# Mutating a nanobody against a helical phage protein

The binder covers a mostly helical surface on a coil-containing protein from an unclassified Caudoviricetes phage, where aromatic side chains lie among charged and polar ones.

Target: MNMNWQEVDFELKRKSEVISALMDEVELLKLDNKGLINYLEWVANSLSYTHPEAHSIADDIYCLLSKHKESEK

Starting nanobody (VHH): QVKLQESGGGLVQPGGSLRLSCASSVPISSFDTMGWYRQAPGKQRELVAGINDDGFANYADSVKGRFTISRDDAKNTVFLQMNSLTTEDTAVYYCNAISYSRSGVTHYWGQGTQVTVSS

Structure prediction before any mutation:
């Protein structure tokens, strides 16, 4: 049941390595998500002054972007 | 009440440079995104460059590497630096700002500034 200090030390080092790898993966996912959100905004901007059906799509995209901004706060 | 005023347009030779400015009557931090559109005679208005409130910039393929959009929140101004200009860049350039929320989207437009690239 009880771990000795060598077992605790080994487990802490192992968990530290896993945590570091996960933090790197989280940062990559955050960069990817930010890139997609920025591109989606660019697409909506491109559609904003075109045909009426494109305006509806642009407005839907802006609504989605608004929800995303709210979720990050 | 929101007013966008473009300046810096003019006549320039091919290969030349111009810097456009868009001054806002309100803090530009109040907009979600700002950008530049252009319209040449007989052509559709097209998005040239955009910059959002995080400072992320995007460009049309036709201007990548030649144009740079930037913002100065202290001056309530957005800039477009245009380098290596060609006759294909001749157009009226319009400043645009967009505020969006769950309840709607508001667009603000300037009156435009003429850029003419001619030898």
């Amino acid at each position: 049941m009880n771990m000795n200090w060598q077992e605790v030390d080994f487990e802490l080092k192992r968990k530290s390595e896993v945590i570091s790898a996960l933090m790197d993966e989280v940062e990559l996912l955050k960069l990817d998500n930010k890139g997609l959100i920025n591109y989606l905004e660019w697409v909506a901007n491109s559609l904003s002054y075109t045909h009426p059906e494109a305006h509806s799509i642009a407005d839907d995209i802006y609504c989605l972007l608004s929800k995303h901004k709210e979720s990050e706060k | 009440q929101v007013k966008l005023q473009e300046s810096g347009g003019g006549l320039v030779q091919p290969g030349g440079s111009l810097r456009l400015s868009c001054a806002s009557s309100v803090p530009i931090s109040s907009f979600d995104t700002m950008g530049w559109y252009r319209q040449a005679p007989g052509k559709q208005r097209e998005l040239v460059a955009g910059i959002n409130d995080d400072g992320f910039a995007n460009y049309a393929d036709s201007v990548k590497g030649r144009f740079t959009i930037s913002r100065d929140d202290a001056k309530n101004t957005v800039f477009l630096q245009m380098n290596s200009l060609t006759t294909e860049d001749t157009a009226v350039y319009y400043c645009n700002a967009i505020s969006y929320s769950r309840s709607g989207v508001t667009h603000y437009w300037g009156q435009g500034t003429q850029v003419t690239v001619s030898s």

Every structure and binding outcome here comes from computation rather than experiment. Numbering runs sequentially along each chain, not by an antibody scheme. Each step mutates the parent sequence, the best binder so far.

## 1. Arg102Leu

Problem: CDR3 Arg102 lies against target Lys67 and Glu70, forming a salt bridge with the latter. Does the Arg102Leu variant lose predicted affinity?

Solution: No, it gains predicted affinity and becomes the parent sequence. Leucine packs against target Ser66, Lys67 and Glu70, which may be worth more than an exposed salt bridge. Elsewhere, binder Asp54 reaches target Lys34, and target Lys69 trades a salt bridge with binder Asp53 for a hydrogen bond to the Tyr100 backbone.

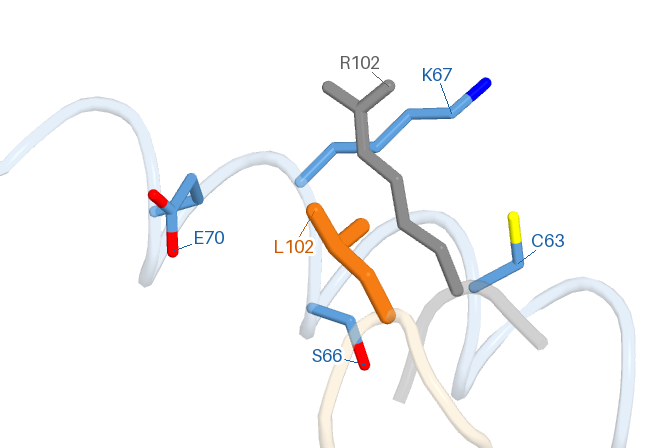
Arg102Leu beside target Ser66, Lys67 and Glu70, with the old side chain gray, the new one orange and target residues blue. Here and below, any dashes link polar atoms that lie close in one sampled model; the text follows the consensus of the predictions, so the two can differ.

## 2. Thr33Arg

Problem: CDR1 Thr33 rests on target Glu41 and hydrogen-bonds to Asn45. Does Thr33Arg leave modelled binding intact?

Solution: No, it impairs modelled binding. Arginine pairs with target Glu41 and contacts Asn38 and Trp42, but loses the Asn45 bond. The site may suit a small polar residue better.

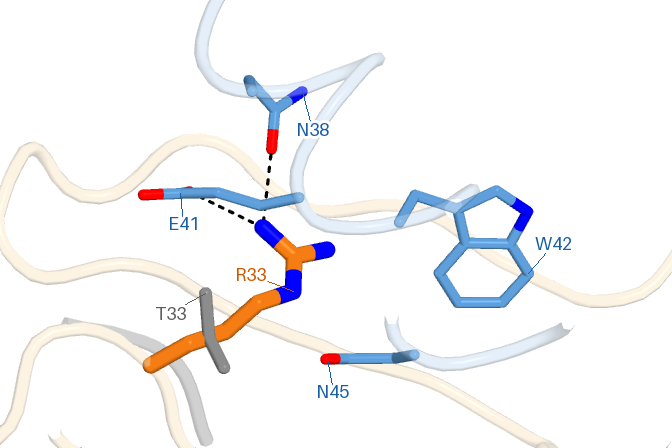
Thr33Arg with target Asn38, Glu41, Trp42 and Asn45.

## 3. Asp54Glu

Problem: CDR2 Asp54 sits against target Lys34. Would Asp54Glu be expected to make binding worse or better?

Solution: Neither, by prediction. Glutamate only grazes target Lys34 and Asn38, so close packing here seems dispensable.

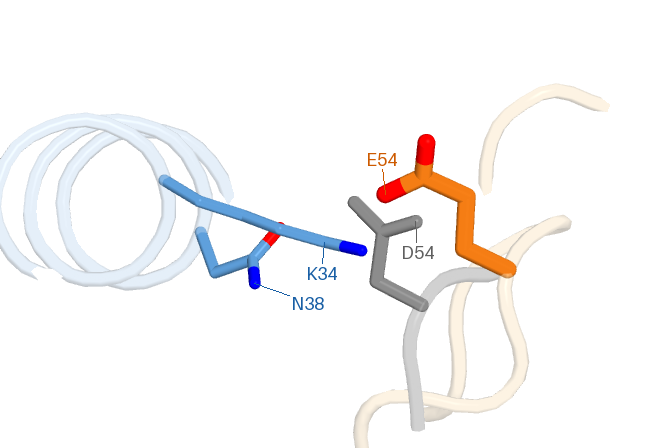
Asp54Glu near target Lys34 and Asn38.

## 4. Tyr59Phe

Problem: CDR2 Tyr59 just brushes target Trp42. Characterise the predicted effect of Tyr59Phe on binding.

Solution: Neutral: predicted binding is essentially unaltered. Phenylalanine stays equally marginal, suggesting the hydroxyl contributes little.

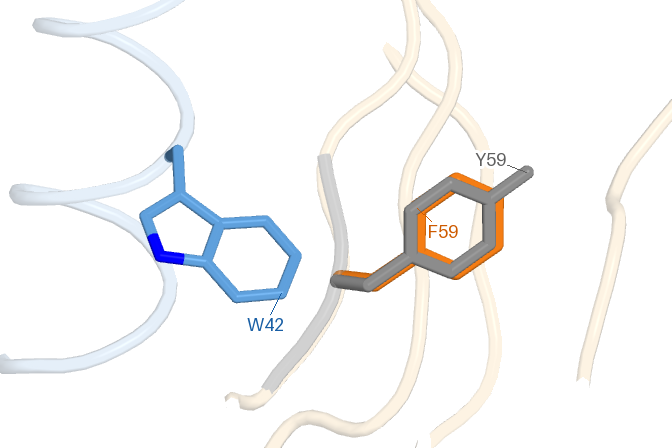
Tyr59Phe near target Trp42.

## 5. Asn52Thr and Phe56Tyr

Problem: In CDR2, Asn52 hydrogen-bonds to target Asn38 and Glu41, while Phe56 covers Lys34, Gly35 and Asn38. Is the effect of Asn52Thr with Phe56Tyr on computed affinity positive, negative or null?

Solution: Negative. Threonine loses both hydrogen bonds, tyrosine packs only against target Asn38, and binder Asp54 leaves Lys34. The lost bonds are a plausible cause, but neither mutation is tested alone.

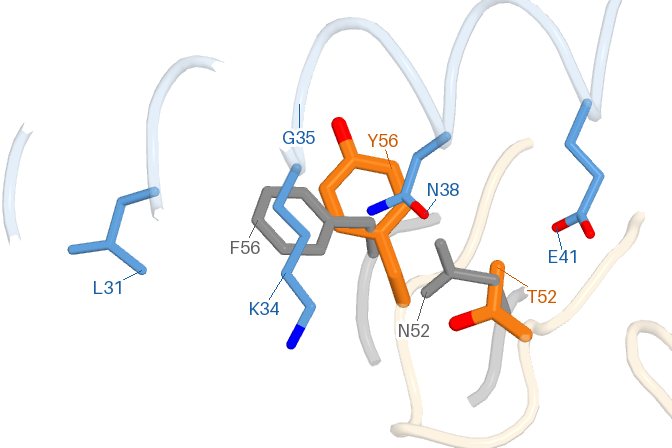
Asn52Thr and Phe56Tyr with target Lys34, Gly35, Asn38 and Glu41.

## 6. Tyr100Ser

Problem: CDR3 Tyr100 nestles among target Glu41, Tyr62, Leu65, Ser66 and Lys69, hydrogen-bonding to Glu41 and, through its backbone, Lys69. Does Tyr100Ser disrupt the modelled association?

Solution: Yes, modelled association is severely disrupted. No reliable binding arrangement emerges, so new contacts are unknown. Serine is presumably too short to fill the ring's space or reach Glu41.

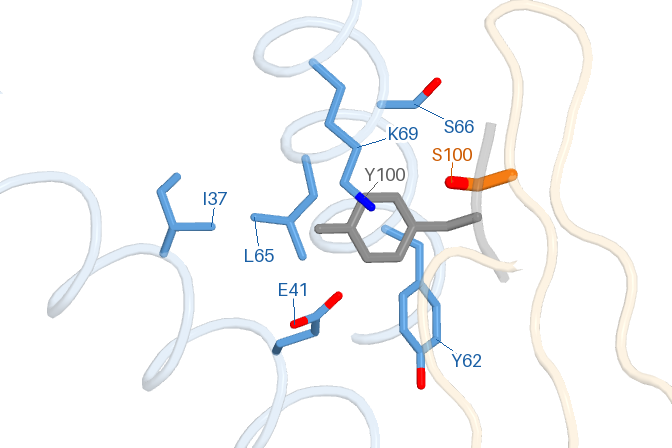
Tyr100Ser among target Glu41, Tyr62, Leu65, Ser66 and Lys69.

## 7. Phe56Ile

Problem: CDR2 Phe56 spans target Lys34, Gly35 and Asn38. Does the Phe56Ile variant lose predicted affinity?

Solution: No, predicted affinity is about the same. Isoleucine keeps only the Asn38 contact, so a smaller hydrophobic residue appears sufficient.

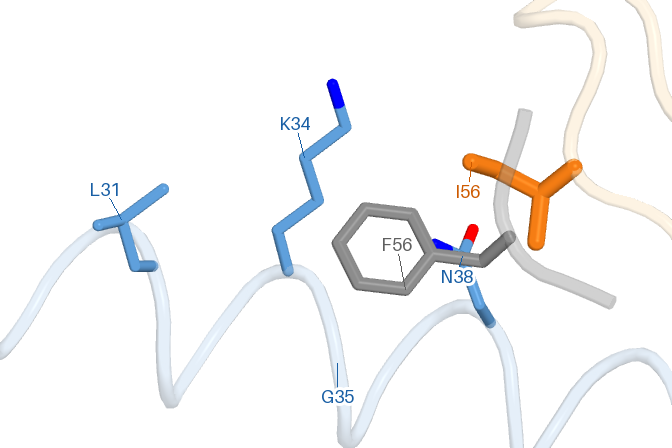
Phe56Ile beside target Lys34, Gly35 and Asn38.

## 8. Asp32Tyr

Problem: CDR1 Asp32 forms a salt bridge with target Lys69. Does Asp32Tyr leave computed binding intact?

Solution: No, it greatly impairs computed binding, and the binder cannot be placed with confidence. Lost charge pairing, added bulk or both could be responsible.

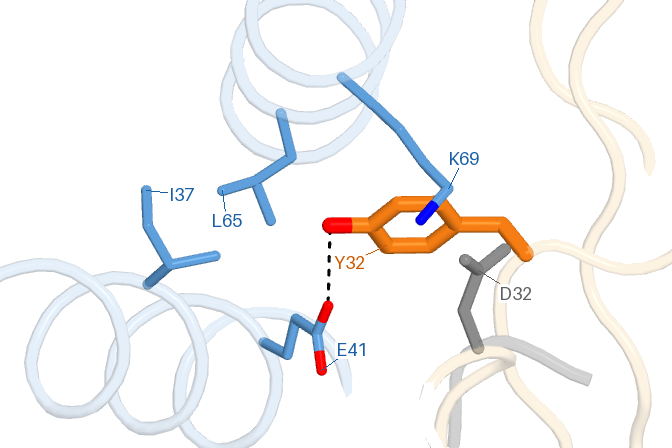
Asp32Tyr near target Glu41, Leu65 and Lys69.

## 9. His107Gln

Problem: CDR3 His107 packs against target Tyr49 and hydrogen-bonds to it. Would His107Gln be expected to make binding worse or better?

Solution: Neither, in the model. Glutamine retains the hydrogen bond without the packing, suggesting the histidine ring is unnecessary.

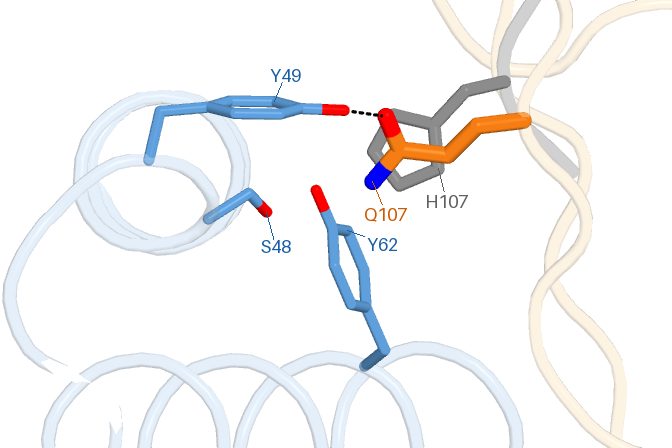
His107Gln beside target Tyr49 and Tyr62.

## 10. Phe56Arg

Problem: CDR2 Phe56 lies over target Lys34, Gly35 and Asn38. Characterise the predicted effect of Phe56Arg.

Solution: Unfavourable: predicted binding suffers. Arginine keeps only the Asn38 contact, but so does the tolerated isoleucine, so positive charge near target Lys34 is a likelier cause. Binder Asn52 also loses its Glu41 bond and Asp54 its Lys34 contact, while Asn58 and His107 gain contacts with target Asn38 and Tyr62, respectively.

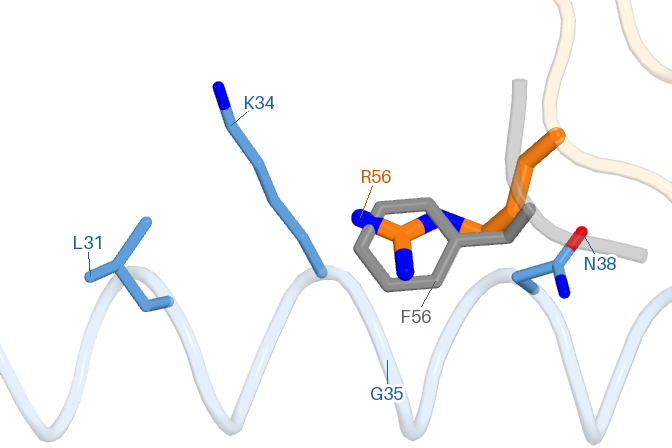
Phe56Arg beside target Lys34, Gly35 and Asn38.

## 11. Tyr100Ala

Problem: CDR3 Tyr100 links target Glu41 with Tyr62, Leu65, Ser66 and Lys69. Is the effect of Tyr100Ala on computed affinity positive, negative or null?

Solution: Strongly negative. As with serine, the modelled complex is too uncertain to read contacts from. Two small replacements, polar and nonpolar, now point to a need for the large side chain.

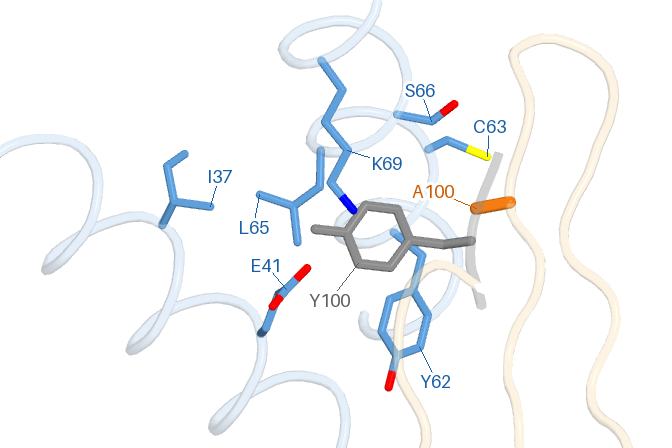
Tyr100Ala among target Glu41, Tyr62, Leu65, Ser66 and Lys69.

## 12. Tyr59Trp and His107Met

Problem: CDR2 Tyr59 skims target Trp42, and CDR3 His107 packs and hydrogen-bonds with Tyr49. Does Tyr59Trp with His107Met disrupt the modelled association?

Solution: No, modelled association is largely unaffected. Tryptophan remains peripheral, while methionine gives up the hydrogen bond and packs against target Tyr49 and Tyr62. Both positions seem permissive, although opposing effects could cancel.

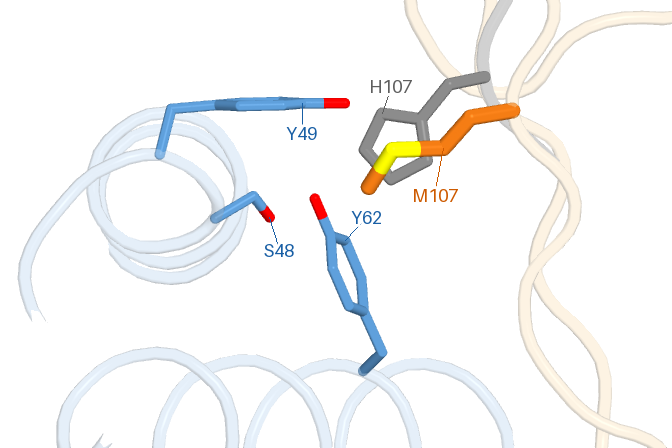
His107Met beside target Tyr49 and Tyr62.

## 13. Asn96Phe

Problem: CDR3 Asn96 makes only glancing contact with target Tyr49. Does the Asn96Phe variant lose predicted affinity?

Solution: No, predicted affinity is roughly preserved. Phenylalanine packs against target Asn45 and Tyr49, and binder Arg45, Asp53 and Ile98 gain contacts. However, binder Tyr37 and Tyr100 lose hydrogen bonds and Asp54 leaves target Lys34, so gains and losses may balance.

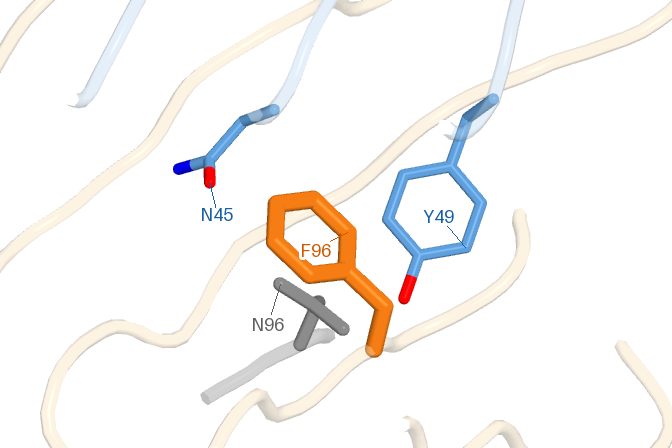
Asn96Phe beside target Asn45 and Tyr49.

## 14. Asp32Gly and Ala57Thr

Problem: CDR1 Asp32 pairs with target Lys69, and CDR2 Ala57 hardly reaches Asn38. Does Asp32Gly with Ala57Thr leave computed binding intact?

Solution: No, it sharply impairs computed binding. Glycine merely brushes target Glu41, and threonine makes no lasting contact. Target Lys69 pairs with binder Asp53 instead and loses its bond to the Tyr100 backbone. Together with step 8, this suggests the aspartate itself matters, though Ala57Thr may contribute.

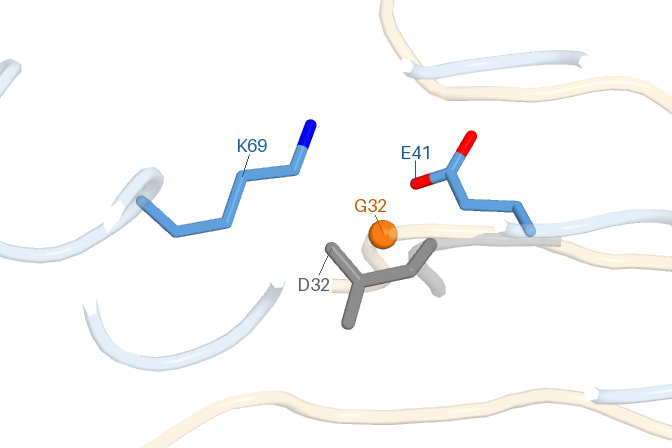
Asp32Gly near target Glu41 and Lys69.

## 15. Leu102Ser

Problem: CDR3 Leu102 leans on target Ser66, Lys67 and Glu70. Would Leu102Ser be expected to make binding worse or better?

Solution: Worse, by prediction. Serine retains only a faint contact with Ser66. Leucine's advantage in step 1 therefore probably involves nonpolar packing, beyond simply removing a charge.

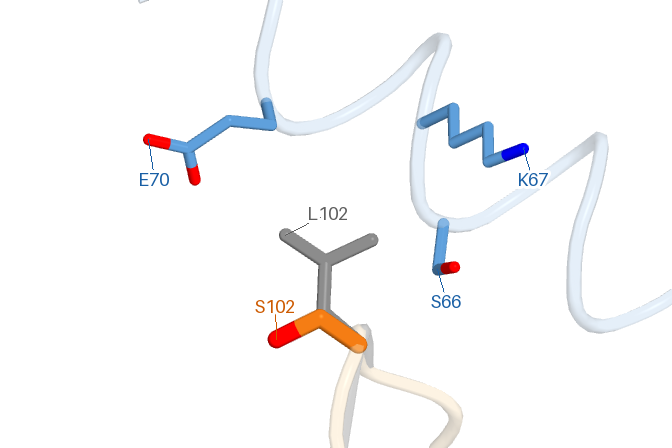
Leu102Ser beside target Ser66, Lys67 and Glu70.

## 16. Ile98Val and His107Gly

Problem: In CDR3, Ile98 contacts target Asn45 and Tyr62, while His107 packs and hydrogen-bonds with Tyr49. Characterise the predicted effect of Ile98Val with His107Gly.

Solution: Favourable: predicted binding improves, and both mutations enter the parent sequence. Valine packs against target Tyr49 and Tyr62, while glycine scarcely meets Tyr49. In the framework, Tyr37 reaches target Thr50, and Gln44 and Arg45 hydrogen-bond to the backbones of target Thr50 and Tyr49, respectively. Binder Leu47 loses its contact with target Asn45, and Trp109 its hydrogen bond to Tyr49. Smaller side chains may let the framework settle closer, but neither mutation can be credited alone.

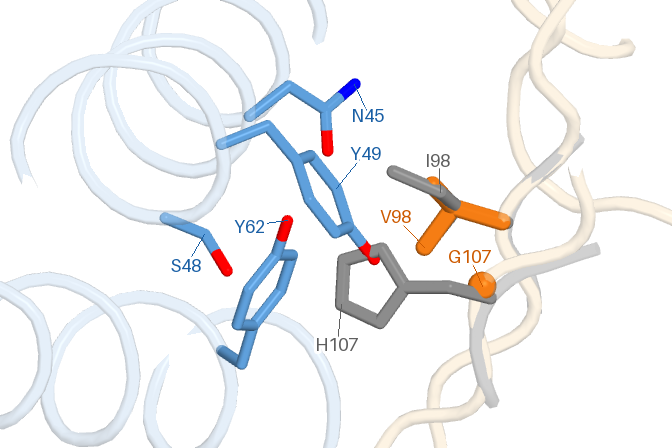
Ile98Val and His107Gly with target Asn45, Tyr49 and Tyr62.

## What this target wants from a binder

The best design carries Ile98Val, Arg102Leu and His107Gly. Its predicted binding is far better than the starting nanobody's, with moderate confidence in the modelled interface.

Final nanobody: QVKLQESGGGLVQPGGSLRLSCASSVPISSFDTMGWYRQAPGKQRELVAGINDDGFANYADSVKGRFTISRDDAKNTVFLQMNSLTTEDTAVYYCNAVSYSLSGVTGYWGQGTQVTVSS

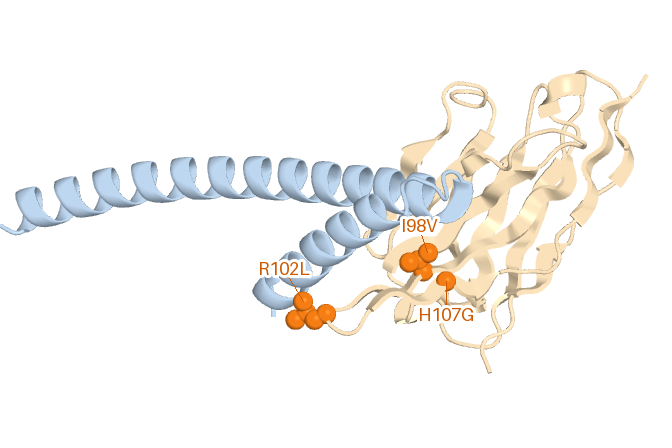
The final complex, with the target pale blue, the binder pale orange and mutated side chains as orange spheres.

Above all, the predictions favour keeping binder Tyr100, whose ring and hydroxyl reach across the target's helices, and Asp32, an acidic partner for target Lys69. They also favour hydrophobic leucine at binder position 102, small polar threonine at 33, a hydrophobic residue at 56 and, less certainly, hydrogen-bonding asparagine at 52. Val98 with Gly107 is preferred as a pair near target Tyr49, where the framework also binds. Binder positions 54, 59 and 96 tolerate the replacements tried.

The predictions argue against shrinking binder residues 100 or 102, replacing Asp32, or placing arginine at 33 or 56, even where it offers a new salt bridge.